# Side-chain replacements in a nanobody against a Methylobacter cyclic nucleotide-binding protein

The starting design is a nanobody (VHH) that sits against a helical patch and neighbouring strand and loop residues of a cyclic nucleotide-binding protein from Methylobacter.

Target sequence: MTESKSPRLITIENTLQTNAQILDASHWGEDFSWEQLQAISYYFKPYAASKGTAIYKEGELGSSMGIIAKGAIGIYKNNKLISTLRVGRTFGEMSVIDAQPRSATARAEGETVFLSLDKAGMLTLADKHPALAFKIIWNISRGLSQRLRLTSAQLADFLESNVI

Starting nanobody: QVQLQESGGGLVQAGGSLRLSCAASGRTSGILTMGWFRQAPGKEREFVTAINRLDGSTNYADSVKGRFTISRDNAKNTAYLQMNSLKPEDTAVYYCAGAKTLDPLTESNADYWGQGTQVTVSS

Co-folded model of the target and the binder:
């Protein structure tokens, strides 16, 4: 029997406060004040996905990013699992930033809940709260910079093993 | 940061009742799940119960189902544990825990712990 293949938008009572609590629980809680998270939360929508649901597929045009509140999301490239993202992590932000197709498939690895911010919401946030939008982009950039440093160090270690 | 403070522990006779409170202070809005663990002398700490602070859903260890009830007061950032029909086997230090996840609460995913409160159930 085939389960739903798409994330379902869910309704949680008092969604704005609930979304802000989820943002506060994420990595953003260390960098944003509660008041800032309340303002940002308006632009996020909560979704649920059952195990095996593709949030997005490699090669699709994408315009949203997410933050995980429950469960995990597997990142697949060429049908191989390359990373598992846990609660509190963001995913999908590169396509929102650089407008390139999704570089990998994101799939729910179990019962998963996440908040979603699409590009239209980001642009509206930037129009109404430019300082907050800048801080969001700065936060995302810091995470990408850290990932690049780690990947570069791993590549350097690999090259020093004399296999190349 | 976040602090959890338990209260309400003590000595009670078998068959009696006791109510524990866990008050969270600090930046508490990111605590999505609260719950209780307990540790009897010489045993590993074990899960008792948890509550999802966003939707109020609860789960219980089999050993306490029907006797214990967890509840919340989000305005006070407090979780409560009502313990009824207490047995000597319920004697333990009870620890409040909080987590930044909506996943089922476990010892490994709990982000915050209280110092514990002693509950002693005499025969």
């Amino acid at each position: 029997m085939t389960e739903s293949k798409s994330p379902r938008l869910i309704t949680i009572e008092n969604t704005l406060q609930t979304n802000a609590q989820i943002l506060d629980a994420s990595h953003w809680g260390e960098d944003f004040s509660w008041e800032q998270l309340q303002a940002i939360s308006y632009y996020f929508k909560p979704y649920a996905a059952s195990k095996g649901t593709a949030i997005y597929k490699e090669g699709e045009l994408g315009s949203s990013m997410g933050i995980i509140a429950k469960g995990a999301i597997g990142i697949y490239k060429n049908n191989k699992l390359i990373s598992t993202l846990r609660v509190g992590r963001t995913f999908g932000e590169m396509s929102v930033i650089d407008a390139q197709p999704r570089s990998a498939t994101a799939r729910a690895e179990g019962e998963t809940v996440f908040l979603s911010l699409d590009k239209a919401g980001m642009l509206t946030l930037a129009d109404k709260h430019p300082a907050l939008a800048f801080k969001i982009i700065w936060n995302i950039s810091r995470g990408l910079s850290q990932r690049l440093r780690l990947t570069s160090a791993q590549l350097a270690d690999f090259l020093e093993s004399n296999v190349i | 940061q976040v602090q959890l403070q338990e209260s309400g522990g003590g000595l009670v006779q078998a068959g009696g009742s006791l109510r524990l409170s866990c008050a969270a202070s600090g930046r508490t809005s990111g605590i999505l799940t609260m719950g209780w663990f307990r540790q009897a002398p010489g045993k590993e700490r074990e899960f008792v119960t948890a509550i999802n602070r966003l939707d109020g859903s609860t789960n219980y260890a089999d050993s306490v189902k029907g006797r214990f009830t967890i509840s919340r007061d989000n305005a006070k950032n407090t979780a409560y544990l009502q313990m009824n029909s207490l047995k000597p086997e319920d004697t333990a230090v009870y620890y409040c825990a909080g987590a930044k996840t909506l996943d089922p609460l476990t010892e490994s995913n709990a982000d915050y712990w209280g110092q514990g409160t002693q509950v002693t159930v005499s025969s």

Numbering is sequential along each chain and follows no antibody scheme. In CDR1, binder R27, S29 and G30 converge on target D24. Binder L32 and the CDR2 residue L54 cover the helix around target Q21 and I22, while CDR3 residues 100 to 103 reach target A25, V87 and A69 to G71.

All structures and effects on binding described here are computed, not measured. Each round modifies the baseline, meaning the best design so far.

## Round 1: S29R and L32G

Binder S29 hydrogen-bonds to target Q21 and D24 and rests against W34, while binder L32 covers target Q21, I22 and A25. With both replaced, predicted affinity decreases sharply, and no reliable pose emerges. Arginine may be too large for the serine's site, and glycine removes a hydrophobic side chain. The baseline stands.

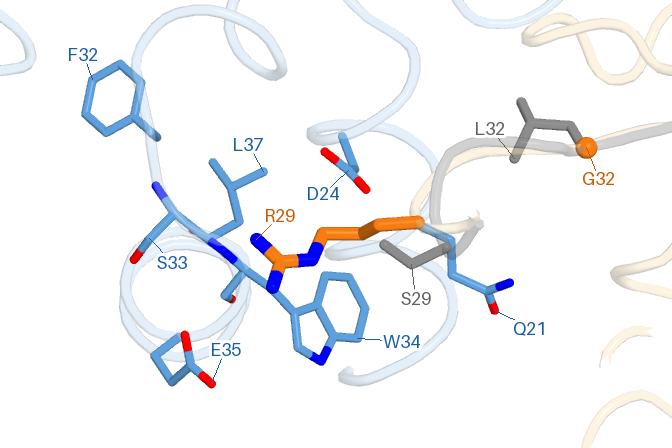
S29R and L32G overlaid on the baseline pose near target Q21, D24 and W34, with old side chains gray, new ones orange and target residues blue. Only one of the repeated predictions is pictured each time, with dashes for its possible hydrogen bonds; the text counts only contacts that most of the models share.

## Round 2: K100R and D103L

Binder K100 lies against target A25. Binder D103 touches target K70 and hydrogen-bonds to the G71 backbone. The pair brings a large decrease in predicted affinity and is discarded. Its placement is uncertain, but a leucine side chain cannot form the aspartate's hydrogen bond, which may contribute.

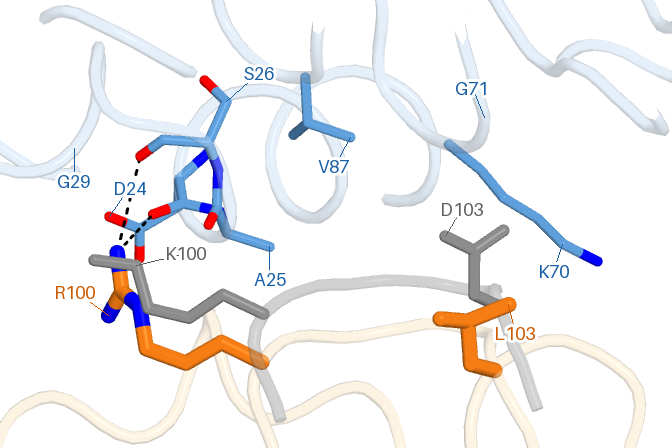
K100R and D103L with target A25, K70 and G71.

## Round 3: L32P and T101S

Binder L32 sits on the target helix at Q21, I22 and A25, and binder T101 meets target V87. Predicted affinity decreases steeply, so neither replacement is kept. The variant has no dependable pose. Proline could distort CDR1, and serine lacks threonine's methyl group, but this round cannot separate their effects.

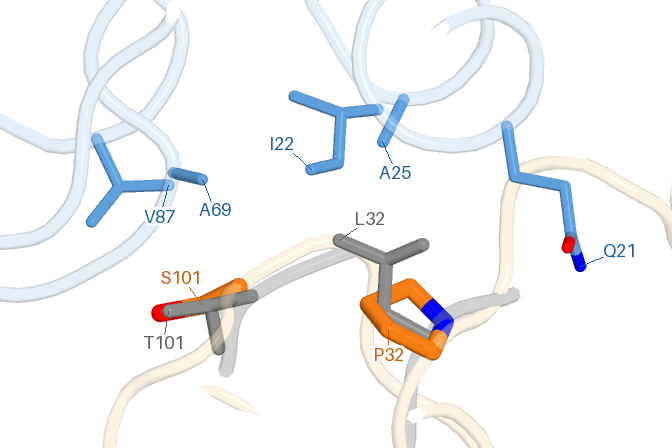
L32P and T101S overlaid on the baseline pose near target I22, A25 and V87.

## Round 4: K100F and L102D

Binder K100 contacts target A25, while binder L102 lies along target A69 and K70 and pairs its backbone with that of A69. A large decrease in predicted affinity leaves the baseline unchanged. No clear binding mode remains, plausibly because aspartate puts a charge where leucine supplies nonpolar packing. The phenyl ring may also fit poorly.

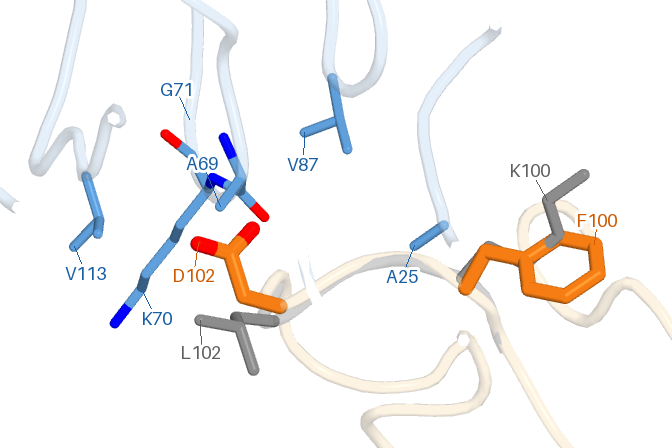
K100F and L102D overlaid on the baseline pose near target A25, A69 and K70.

## Round 5: L54I and T101S

Binder L54 touches target T18, Q21 and I22, and binder T101 touches target V87. Predicted affinity increases, and both replacements enter the baseline.

Binder I54 keeps target T18 and Q21 but loses I22, while binder S101 still meets target V87. These contacts do not explain the gain, and neither replacement can be credited alone. Since serine is tolerated here, proline becomes the likelier cause of the loss in round 3.

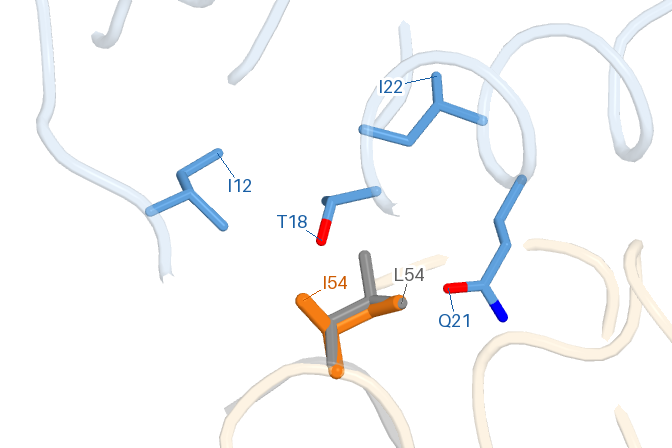
L54I with target T18, Q21 and I22.

## Round 6: R27K and K100S

Binder R27 forms a salt bridge with target D24, hydrogen-bonds to the backbone of target G29 and F32, and leans on target S33. Binder K100 adjoins target A25. Predicted affinity decreases greatly, and the pair is dropped. The pose is unresolved. Lysine keeps the charge but probably cannot span the acceptors reached by arginine's broad guanidinium group, and serine may fall short of target A25.

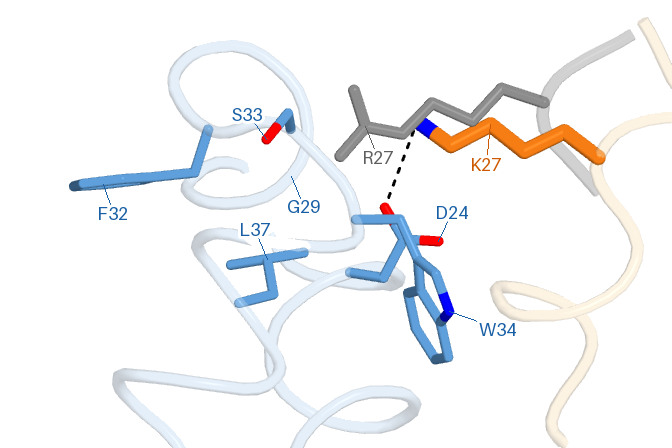
R27K with target D24, G29, F32 and S33.

## Round 7: R27S and L102P

Binder R27 links target D24 to the nearby backbone, and binder L102 makes a backbone hydrogen bond with target A69. The baseline stays, as predicted affinity decreases sharply. No trustworthy pose is available, but either replacement could be responsible: serine cannot form a salt bridge, and proline restricts the backbone and lacks an amide hydrogen.

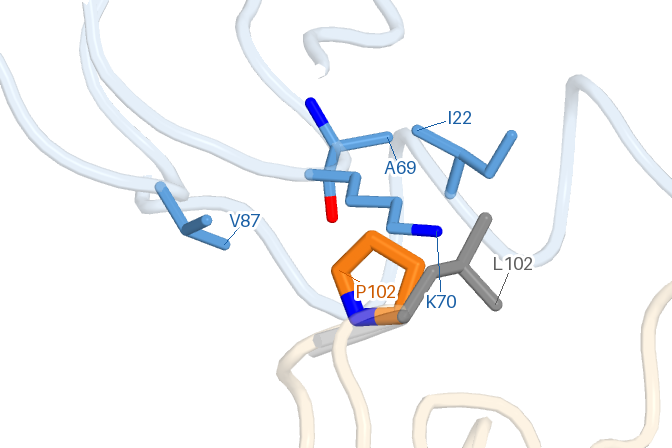
L102P overlaid on the baseline pose near target A69 and K70.

## Round 8: L32F and D103E

Binder L32 covers target Q21, I22 and A25, while binder D103 engages target K70 and G71. Together the replacements strongly decrease predicted affinity and are not retained. The nanobody cannot be placed reliably. Both preserve chemical character while adding size, which suggests limited room at one or both sites.

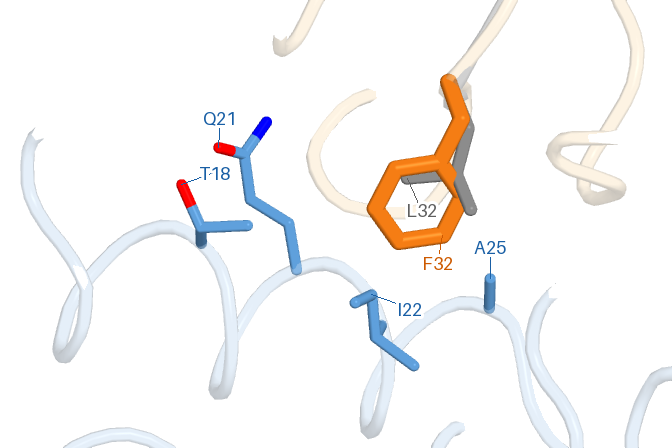
L32F overlaid on the baseline pose near target Q21, I22 and A25.

## Round 9: I54L and L102W

Binder I54 rests on target T18 and Q21, and binder L102 on target A69 and K70. Predicted affinity decreases by a wide margin, so the baseline holds.

The restored binder L54 regains target I22. Binder W102 keeps the leucine's contacts and adds target I22 and V113, but binder L32 loses its own contact with I22. The indole may crowd CDR1 off that part of the helix, so extra contacts at one position need not improve the whole interface.

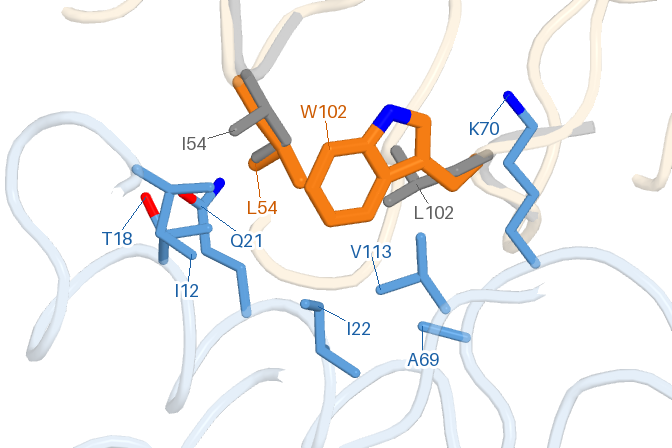
L102W and I54L with target T18, I22, A69 and V113.

## Round 10: N52S and D103Y

Binder N52 has no consistent target contact, whereas binder D103 meets target K70 and the G71 backbone. The result is a large decrease in predicted affinity, and both are set aside. No convincing pose emerges. Tyrosine may be too bulky beside target G71, although an indirect effect of serine on CDR2 remains possible.

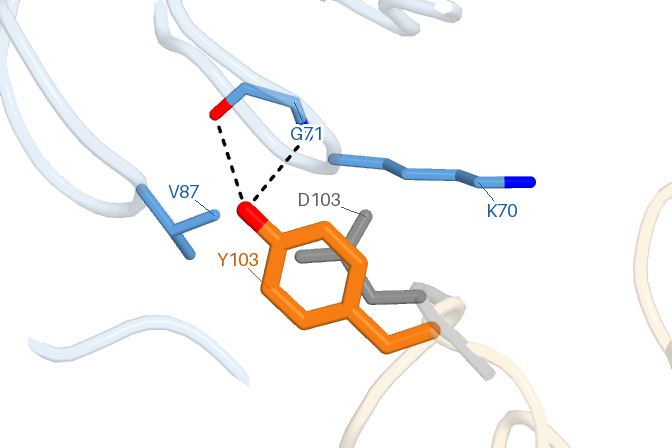
D103Y with target K70, G71 and V87.

## Round 11: G30Q and L32R

The backbone of binder G30 hydrogen-bonds to target D24, close to where binder L32 covers target Q21, I22 and A25. Predicted affinity decreases steeply, and the baseline is kept. The binding mode is uncertain. Glutamine may disfavor a loop shape that glycine allows, and arginine brings a charge to a largely nonpolar patch.

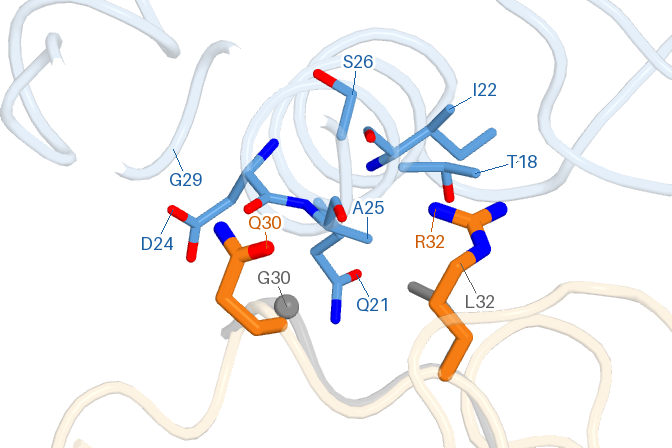
L32R and G30Q overlaid on the baseline pose near target I22, D24 and A25.

## Round 12: L32A and S101Y

Binder L32 lies across the target helix around I22, and binder S101 touches target V87. This variant shows a sharp decrease in predicted affinity and goes no further. It lacks a reliable pose, perhaps because alanine leaves the helix poorly covered or tyrosine overfills the space beside target V87.

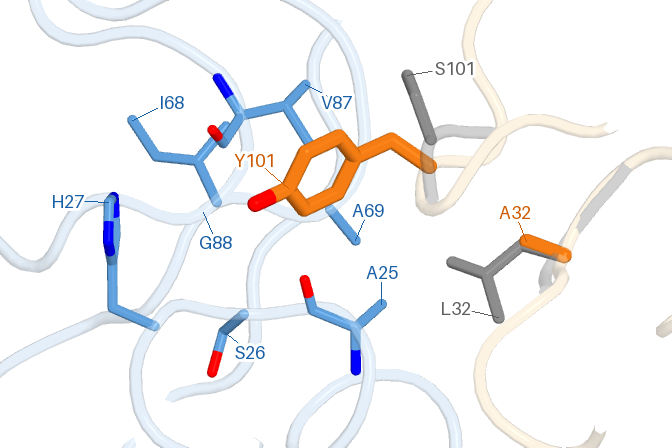
S101Y and L32A overlaid on the baseline pose near target A25, A69 and V87.

## Round 13: S29L and K100F

Binder S29 hydrogen-bonds to target Q21 and D24 beside W34, and binder K100 touches target A25. Predicted affinity decreases greatly, leaving the baseline as it is. The complex is poorly defined. Leucine removes the hydroxyl available to target D24, and a rigid ring may not substitute for lysine's flexible, charged chain.

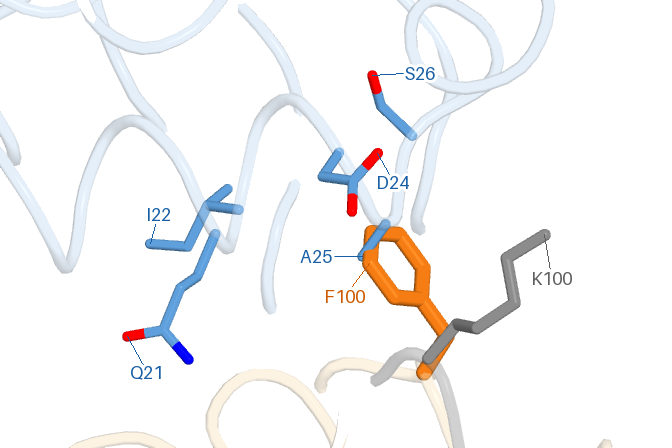
K100F overlaid on the baseline pose near target D24, A25 and S26.

## Round 14: R53W and A110V

Neither binder R53 nor binder A110 contacts the target steadily. Replacing them strongly decreases predicted affinity, and neither change is carried forward. Binder W53 only grazes target Q21, and binder V110 makes no lasting contact. Binder S29, however, loses its backbone hydrogen bond to target Q21, suggesting that changes outside the main contacts can unsettle CDR1.

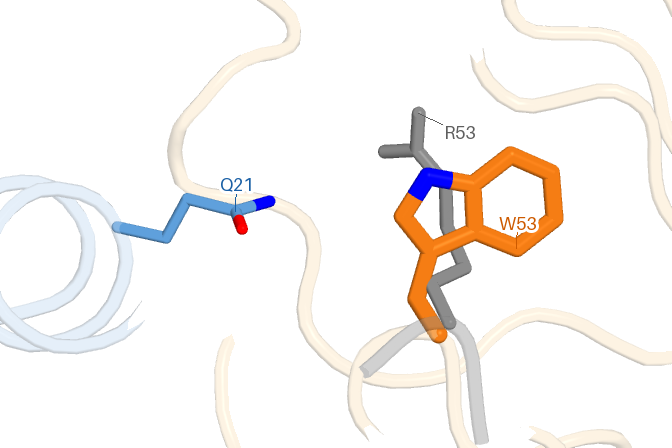
R53W with target Q21.

## Round 15: K100R and D103S

Binder K100 rests against target A25, while binder D103 touches target K70 and hydrogen-bonds to the G71 backbone. An increase in predicted affinity brings both replacements into the baseline.

Binder R100 keeps the A25 contact and adds hydrogen bonds to the backbone of target D24, A25 and S26, probably engaging carbonyls exposed at the helix end. Binder S103 gives up target K70 but retains the bond to G71. Round 2 paired the same arginine with leucine at 103, so a small polar residue there may matter, although the two backgrounds also differ at 54 and 101.

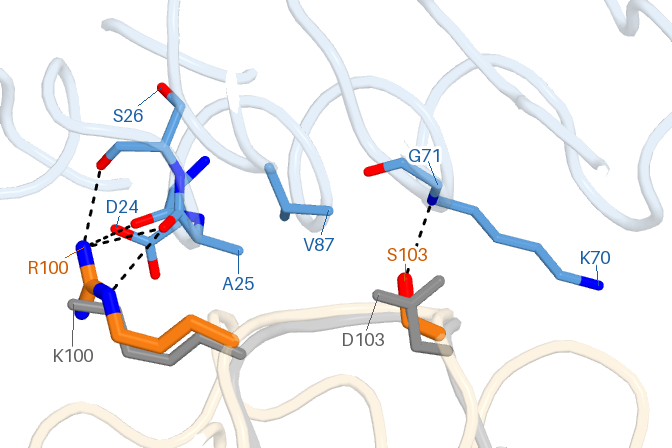
K100R and D103S with target D24, A25, S26, K70 and G71.

## The design carrying L54I, K100R, T101S and D103S

The round 15 design is the best overall. Its predicted affinity is higher than the starting design's, and its interface is modelled with moderate confidence.

Final nanobody: QVQLQESGGGLVQAGGSLRLSCAASGRTSGILTMGWFRQAPGKEREFVTAINRIDGSTNYADSVKGRFTISRDNAKNTAYLQMNSLKPEDTAVYYCAGARSLSPLTESNADYWGQGTQVTVSS

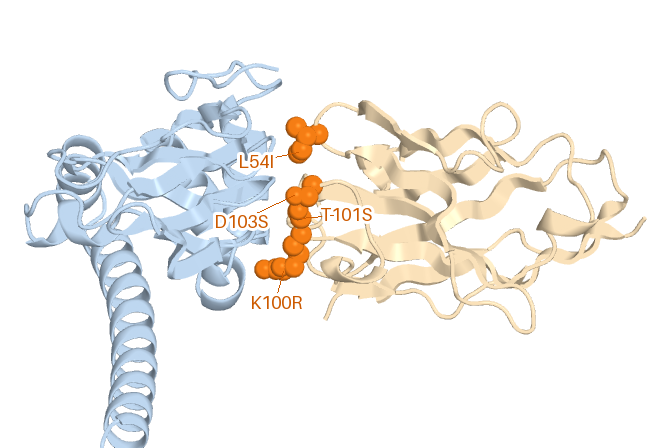
The whole final complex, with the target pale blue, the binder pale orange and side chains that differ from the start as orange spheres.

## What the predictions favor

Because replacements come in pairs, preferences at single positions are inferences. In CDR1, the predictions favor arginine at 27, serine at 29 and glycine at 30 around target D24. They favor medium-sized aliphatic side chains for packing: binder L32 on target Q21, I22 and A25, binder I54 on target T18, and binder L102 on target A69 and K70, with its backbone free to hydrogen-bond. Elsewhere in CDR3, they favor arginine at 100 facing the target backbone, and small polar residues at 101 and 103 beside target V87 and G71.

The predictions argue against shrinking, enlarging or charging binder L32, placing proline at 32 or 102, and putting aromatic rings at 100 to 103. Changes outside the main contacts also warrant caution where they could disturb the hydrogen bonds of CDR1.